# Mutational analysis of a nanobody against a Naegleria Alba-like protein

The target was the DNA/RNA-binding protein Alba-like domain-containing protein from Naegleria.

Target sequence: MSTSSNVPQGKQDDNKIQVSATKQSLSFYVYLSKKFLKNNEEIELSGLGSAINTVVSCAEILKNQKLATISKIQTSTVPVSSKNEQSFQKAKIQIYLKKTAGFDAIIQKQEEEQEERKKQKEQK

Starting nanobody (VHH), numbered sequentially along the chain: EVQLVESGGGQVETGGSLRLSCQASGSISSIFQIAWFRQRPGKEREFVATIFSSDGSTTYGSSVKGRFTISRDNAKSTVYLQMNSLKPEDTAVYYCYADYVSGQSWGQGTQVTVSS

Backbone model:
Amino acid sequence: MSTSSNVPQGKQDDNKIQVSATKQSLSFYVYLSKKFLKNNEEIELSGLGSAINTVVSCAEILKNQKLATISKIQTSTVPVSSKNEQSFQKAKIQIYLKKTAGFDAIIQKQEEEQEERKKQKEQK
Amino acid sequence: EVQLVESGGGQVETGGSLRLSCQASGSISSIFQIAWFRQRPGKEREFVATIFSSDGSTTYGSSVKGRFTISRDNAKSTVYLQMNSLKPEDTAVYYCYADYVSGQSWGQGTQVTVSS
Repeated sequence: MSTSSNVPQGKQDDNKIQVSATKQSLSFYVYLSKKFLKNNEEIELSGLGSAINTVVSCAEILKNQKLATISKIQTSTVPVSSKNEQSFQKAKIQIYLKKTAGFDAIIQKQEEEQEERKKQKEQK
Repeated sequence: EVQLVESGGGQVETGGSLRLSCQASGSISSIFQIAWFRQRPGKEREFVATIFSSDGSTTYGSSVKGRFTISRDNAKSTVYLQMNSLKPEDTAVYYCYADYVSGQSWGQGTQVTVSS
């Protein structure tokens, strides 16, 4: 007999981000990484080809803001199917980011600073 | 690969002060941050304060901000937690924590008891 109504519904915890060089901005991936780190101790950023620059930039921003440390970097070459039956190889990077101690306090401080800047702009 | 030894715990009255010490040894050059956590009876460990190796910047948990100060002495490989204006709710086991390239380490903890 199911009692699913009495079981706490688990939140969907995404901890993997596939970065696209063309679909979203670097700032979007930084925002998304912060959001995922709020609910996960570790996240994975991955990207192929030209997306690798964005993966590295995102990881470096999070590290410089003291929000995460890099726990592992993996590189590989993966085959990509072609529409003409040609096989292509693309470089792939995976960067694993571990949440820093004090992440929540740092995020709260960033949010407070953003609110203060918005108030100053609205006073014009 | 990093060992941490806490000291300085004890019993103190409300409003008093204590200074905790955390001495690090081993592969200490790879440490990114040293932090203090505490665990009150029946509660999960909670963040207290941290200092980052790269620039010495500090961050505090909201319940201790303005009362506690984290600092370091690189020559002694020691991090301190100065705890002022202590309250009964600060009663806990205080743990030193290090995050470094190949992993993380916890100390064994030191008891702080604040009596009313």

All structures and binding effects described here were predicted by computation, and none was measured experimentally.

## 1. F52Y

After F52Y, the binder was predicted to hold the target far more loosely than the starting design did. Binder Phe52, in CDR2, had rested against target loop residues Lys66 and Thr100 and helix residue Ile106. With tyrosine, no reliable binding pose emerged. The added hydroxyl may have lacked room or a polar partner, although this could not be checked without a pose. The starting sequence remained the working design.

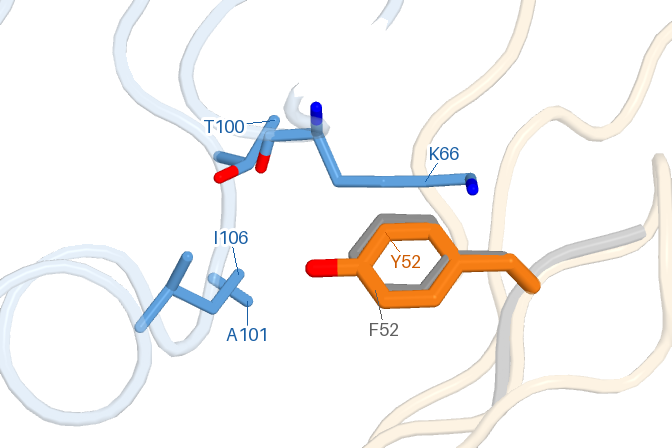
F52Y overlaid on the earlier design's pose near target Lys66, Thr100, Ala101 and Ile106, with the old side chain in gray, the new one in orange and target residues in blue. The close-ups each come from a single predicted structure, whose polar contacts are dashed; only those that persist from model to model count as bonds in the text.

## 2. T50Y

On this prediction, T50Y made binding much weaker. Binder Thr50, in CDR2, had only grazed target Ala101, and the tyrosine variant could not be placed on the target with confidence. A light contact need not imply spare room, and a large aromatic ring may have crowded the target loop. Thr50 was retained.

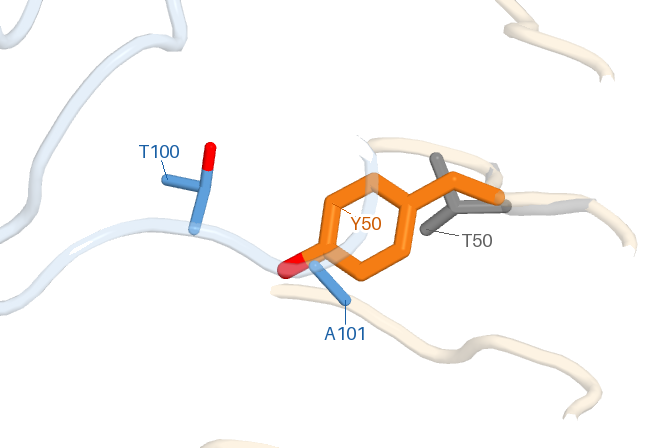
T50Y overlaid on the earlier design's pose beside target Thr100 and Ala101.

## 3. Q104K

The Q104K variant was predicted to be a tighter binder than the working design. Binder Gln104, in CDR3, had formed a hydrogen bond to Lys98 on a target strand, whereas the new lysine made no persistent contact with the target. The contacts therefore did not explain the gain, though a longer-range effect of the added positive charge was possible. Q104K was carried forward into the working design.

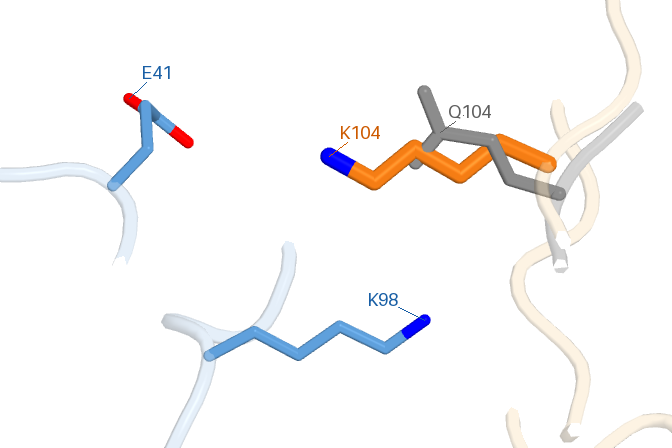
Q104K shown with target Glu41 and Lys98.

## 4. F52I and K104Q

When F52I and K104Q were applied together, binding was expected to weaken greatly. Binder Phe52 had lain against target Lys66, Thr100 and Ile106, while binder Lys104 had no lasting partner. The variant gave no dependable pose. Because it both removed an aromatic ring and reversed the previous gain, this variant alone could not apportion the loss. Neither mutation was kept.

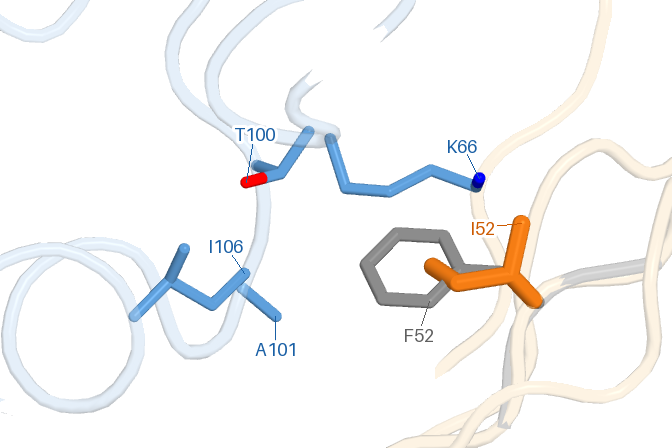
F52I overlaid on the earlier design's pose among target Lys66, Thr100, Ala101 and Ile106.

## 5. F52I

For F52I alone, the predicted effect on binding was strongly unfavorable. The packing of binder Phe52 against target Lys66, Thr100 and Ile106 again gave way to an unresolved pose, even with binder Lys104 in place. Isoleucine is hydrophobic, but it is smaller and branches close to the backbone. Together with the tyrosine result, this suggested that the site needed the particular shape of an unsubstituted, flat ring. Phe52 stayed.

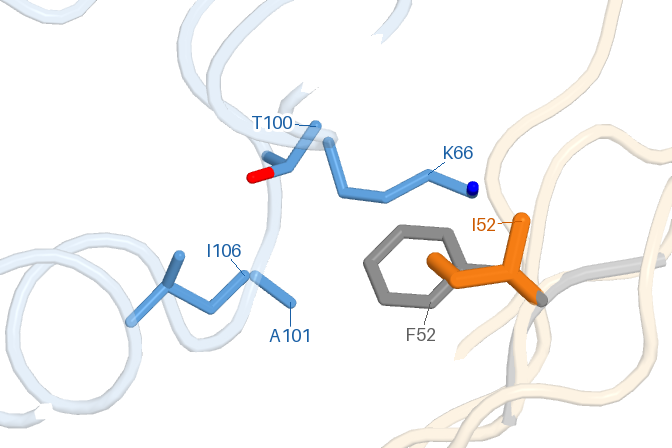
F52I overlaid on the earlier design's pose, with target Lys66, Thr100, Ala101 and Ile106 drawn.

## 6. F32L

After F32L, the modelled binder held the target about as tightly as the working design did. Binder Phe32, in CDR1, had packed against target strand residues Thr69 and Lys98. Leucine preserved the contact with Thr69 but not that with Lys98. An aliphatic side chain thus appeared adequate here, without offering an advantage in this background, and the mutation was not adopted.

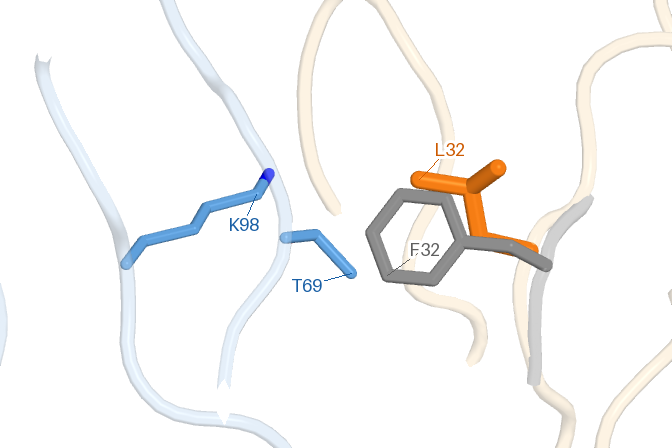
F32L beside target Thr69 and Lys98.

## 7. F32M and Q33E

Together, F32M and Q33E were predicted to make binding weaker. Like leucine, methionine at binder position 32 touched target Thr69 but lost Lys98. The neighboring binder Gln33 had packed against target Ala101 and hydrogen-bonded to its backbone. Glutamate kept these interactions and also lay against target Thr100.

Since leucine had lost the Lys98 contact without penalty, that loss was not a sufficient explanation. Methionine's flexibility or the new charge might have been costly, but the mutations were not separated. The working design was unchanged.

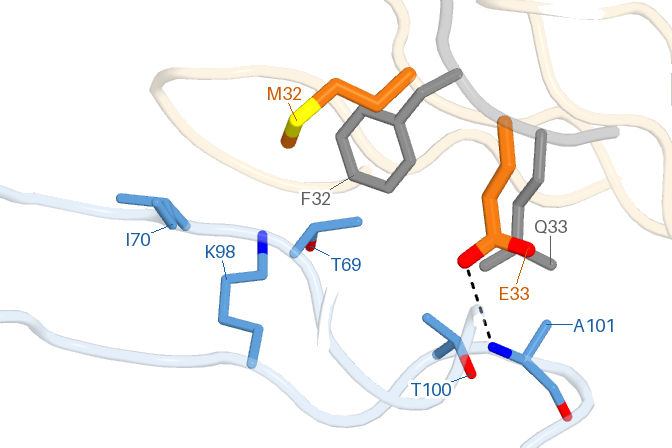
F32M and Q33E with target Thr69, Ile70, Lys98, Thr100 and Ala101.

## 8. Q33E and D99N

The variant combining Q33E and D99N was computed to be a tighter binder than the working design. Binder Glu33 again preserved glutamine's interactions with target Ala101 and added packing against Thr100. In CDR3, binder Asp99 had formed a salt bridge with target Lys98. Asparagine replaced this with hydrogen bonds to Lys98 and to the backbone of target Lys99, consistent with an amide's ability to donate hydrogen bonds as well as accept them.

Elsewhere, binder Phe32 gained contact with target Ser71, binder Ser57 hydrogen-bonded to target Lys66, and the backbone of binder Gly103 hydrogen-bonded to target Lys98. The pair moved a negative charge from CDR3 to CDR1 and may have helped the whole interface settle, but neither mutation could be credited alone. Both entered the working design.

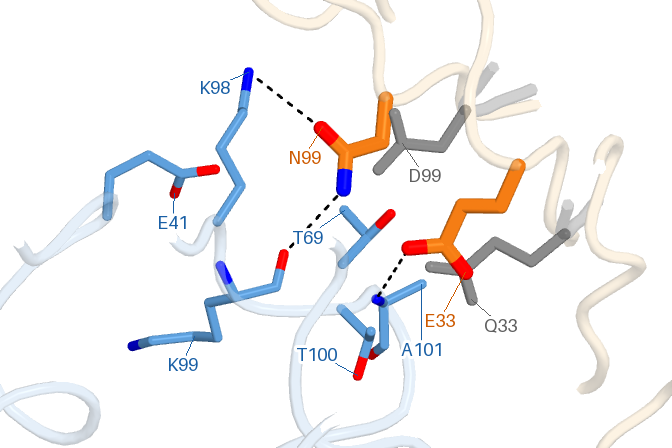
Q33E and D99N with target Glu41, Thr69, Lys98, Lys99, Thr100 and Ala101.

## 9. E33D and Y97H

With E33D and Y97H applied, the predicted hold on the target weakened sharply. The shorter binder Asp33 lost glutamate's hydrogen bond to the backbone of target Ala101 and only brushed Thr100 and Ala101. In CDR3, binder Tyr97 had also packed against Ala101, which the smaller histidine scarcely reached.

New packing of binder Phe47 on target Ala105 and of binder Asn99 on target Lys98 did not compensate. Both substitutions withdrew from the same target loop, suggesting that reach mattered there, although their separate costs were unknown. Both were discarded.

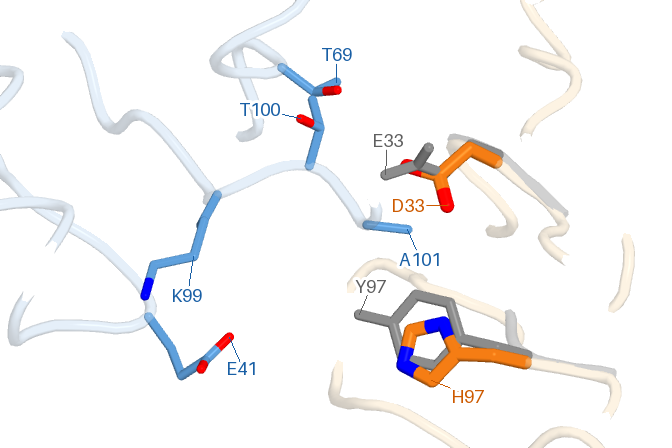
E33D and Y97H with target Glu41, Thr69, Lys99, Thr100 and Ala101.

## 10. N99Q

For N99Q, the computed effect on binding was unfavorable. Binder Gln99 kept asparagine's hydrogen bond to the backbone of target Lys99 and gained one to target Thr69, but it only packed against target Lys98 instead of hydrogen-bonding to it. The backbone of binder Gly103 also lost its bond to Lys98. The extra methylene group probably shifted the amide and disturbed the arrangement of CDR3 around this lysine. Asn99 was retained.

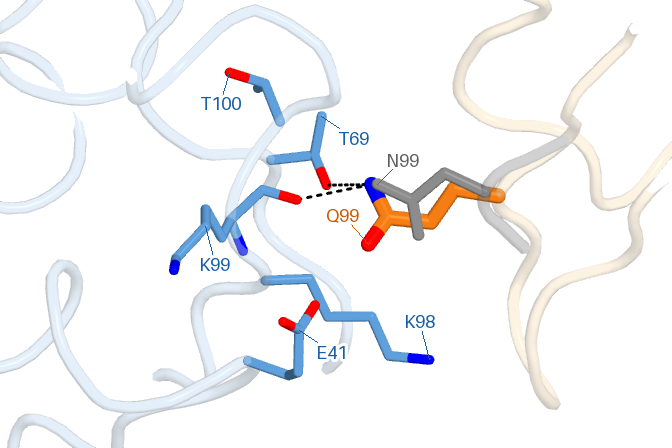
N99Q among target Glu41, Thr69, Lys98, Lys99 and Thr100.

## 11. N99Q and Y100W

After N99Q and Y100W, the binder was expected to hold the target more loosely than the working design did. Binder Gln99 still bonded to the backbone of target Lys99, but not to Lys98. Binder Tyr100, also in CDR3, had hydrogen-bonded to Lys98 through its backbone, whereas tryptophan made only marginal contact.

The backbone of binder Val101 picked up a bond to Lys98 while that of binder Gly103 lost its own, suggesting a rearranged loop. N99Q had already been unfavorable alone, so tryptophan could be said only not to have rescued it. The pair was set aside.

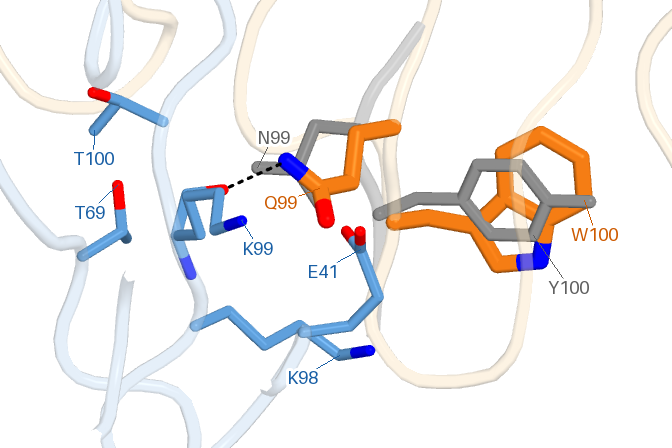
N99Q and Y100W with target Glu41, Thr69, Lys98, Lys99 and Thr100.

## 12. F52L and N99H

On this prediction, F52L with N99H made binding far weaker. Binder Phe52 had packed against target Lys66 and Thr100, but leucine merely skimmed Thr100. Binder His99 lay against target Lys98 without asparagine's hydrogen bonds to that residue or to the Lys99 backbone. The backbones of binder Tyr100 and Gly103 also released Lys98.

In CDR2, binder Ser57 exchanged its hydrogen bond to target Lys66 for packing, and the backbone of binder Thr58 bonded to Lys66. Framework Phe47 gained contact with target Ala105. These adjustments apparently could not offset the disruption of both CDR2 packing and CDR3 hydrogen bonding. Neither mutation was carried forward.

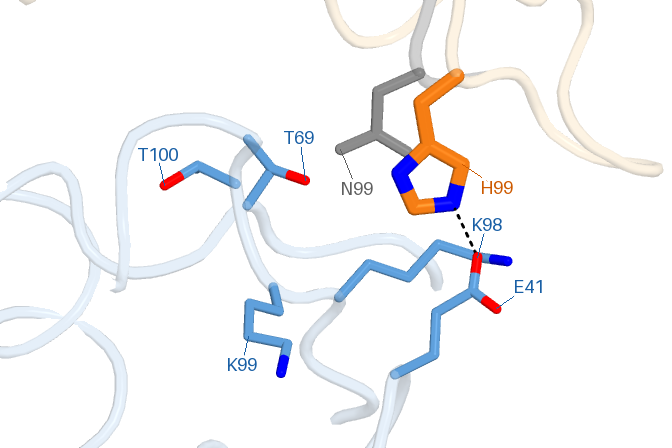
N99H with target Glu41, Thr69, Lys98, Lys99 and Thr100.

## 13. Y100F and G103S

The variant carrying Y100F and G103S was predicted to be a looser binder than the working design. Both of these CDR3 positions kept their backbone hydrogen bonds to target Lys98, and the only contact lost was between binder Phe32 and target Ser71. The contacts thus offered little explanation. Removing the tyrosine hydroxyl or restricting the backbone freedom of glycine could have affected the loop, but neither was tested alone. Tyr100 and Gly103 remained.

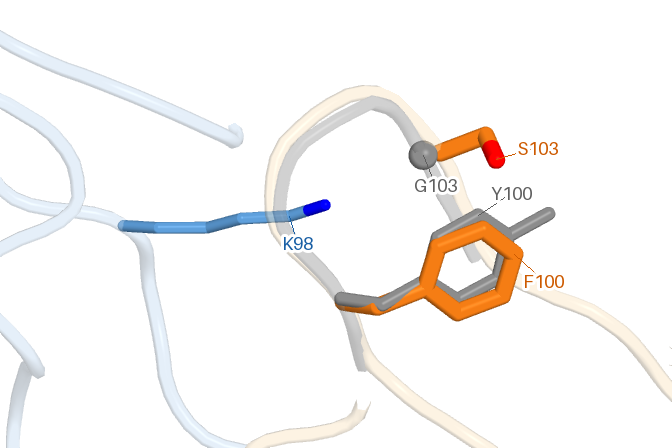
Y100F and G103S around target Lys98.

## 14. F32L

When F32L was applied to the current working design, binding was predicted to strengthen. Binder Leu32 packed against target Thr69, Ser71 and Lys98, the same partners that phenylalanine had, so contact identities alone did not explain the gain.

In variant 6, the same mutation had been neutral and had left leucine touching only Thr69. The binder had since acquired Glu33 and Asn99, which may have positioned CDR1 so that leucine fitted the strand surface better. F32L was added to the working design.

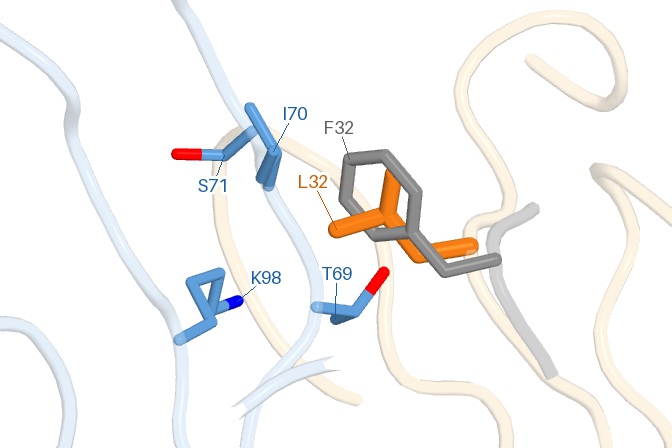
F32L against target Thr69, Ile70, Ser71 and Lys98.

## 15. T59P

For T59P, the predicted effect on binding was neutral. Binder Thr59, in CDR2, had made only glancing contact with target Lys66 and Ile106. Proline packed against Lys66, and binder Asp55 gained a salt bridge with the same lysine. These additions brought no evident benefit, perhaps because salt bridges at a surface compete with water or because proline's backbone constraint offset them. Thr59 was kept.

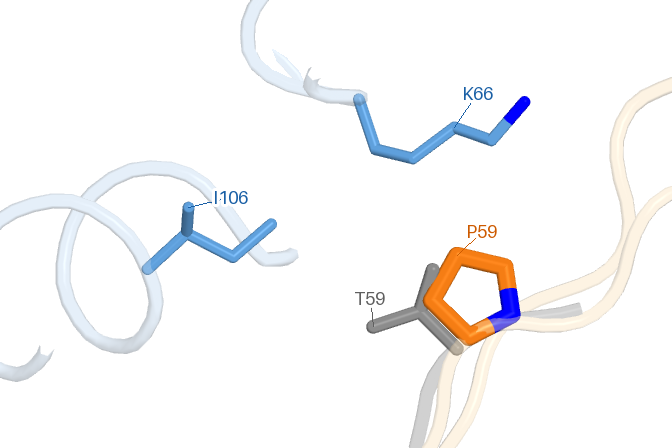
T59P near target Lys66 and Ile106.

## 16. E33F

After E33F, the binder was predicted to hold the target far more loosely than the working design did. Binder Glu33 had packed against target Thr100 and Ala101 and hydrogen-bonded to the Ala101 backbone. With phenylalanine, no credible pose was obtained. Its ring cannot make that side-chain hydrogen bond and may also have been too bulky for the site. Glu33 was retained.

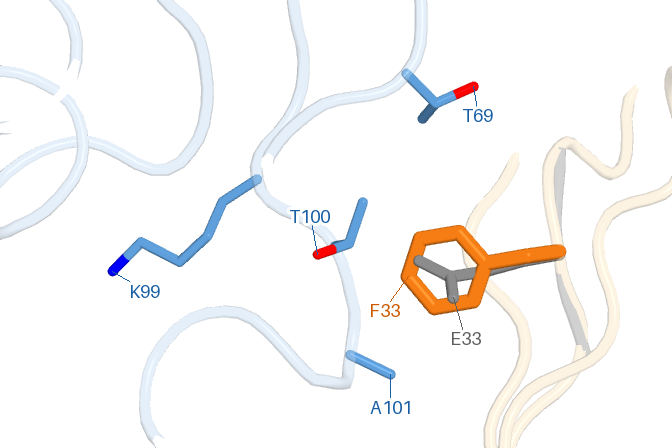
E33F overlaid on the earlier design's pose with target Thr69, Lys99, Thr100 and Ala101.

## Final design and target preferences

The best design overall was variant 14, which differed from the start by F32L, Q33E, D99N and Q104K. It was predicted to bind far more strongly than the starting nanobody, and its interface was modelled with confidence.

Final sequence: EVQLVESGGGQVETGGSLRLSCQASGSISSILEIAWFRQRPGKEREFVATIFSSDGSTTYGSSVKGRFTISRDNAKSTVYLQMNSLKPEDTAVYYCYANYVSGKSWGQGTQVTVSS

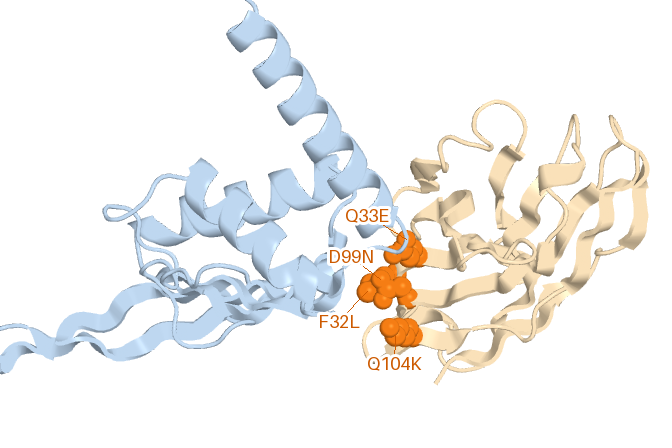
The whole final complex, with the target in pale blue, the binder in pale orange and the side chains that differ from the start as orange spheres.

The predictions favored a close fit around the target's Thr100–Ala101 loop. Binder Tyr97 and the framework residues Phe37 and Phe47 packed against Ala101, with Phe47 also touching target Gly102. Position 33 appeared to need a polar side chain long enough to bond to the Ala101 backbone, and glutamate was favored in combination with Asn99. Binder position 52 favored phenylalanine against target Lys66 and Thr100, with binder Ser57 hydrogen-bonding to Lys66.

Along the target strands, the predictions favored leucine at binder position 32 against Thr69, Ser71 and Lys98, once Glu33 and Asn99 were present. At position 99 they favored a short, neutral amide that engaged target Lys98 and the Lys99 backbone, with the backbones of binder Tyr100 and Gly103 also holding Lys98. Lysine was preferred to glutamine at binder position 104. It formed a salt bridge with target Glu41 in the final model, although that contact was not established when the mutation first helped.

The predictions argued against aromatic bulk at binder positions 33 and 50, tyrosine or aliphatic replacements for Phe52, shortening residues 33 and 97 together, and CDR3 changes that displaced the hydrogen bonds to target Lys98.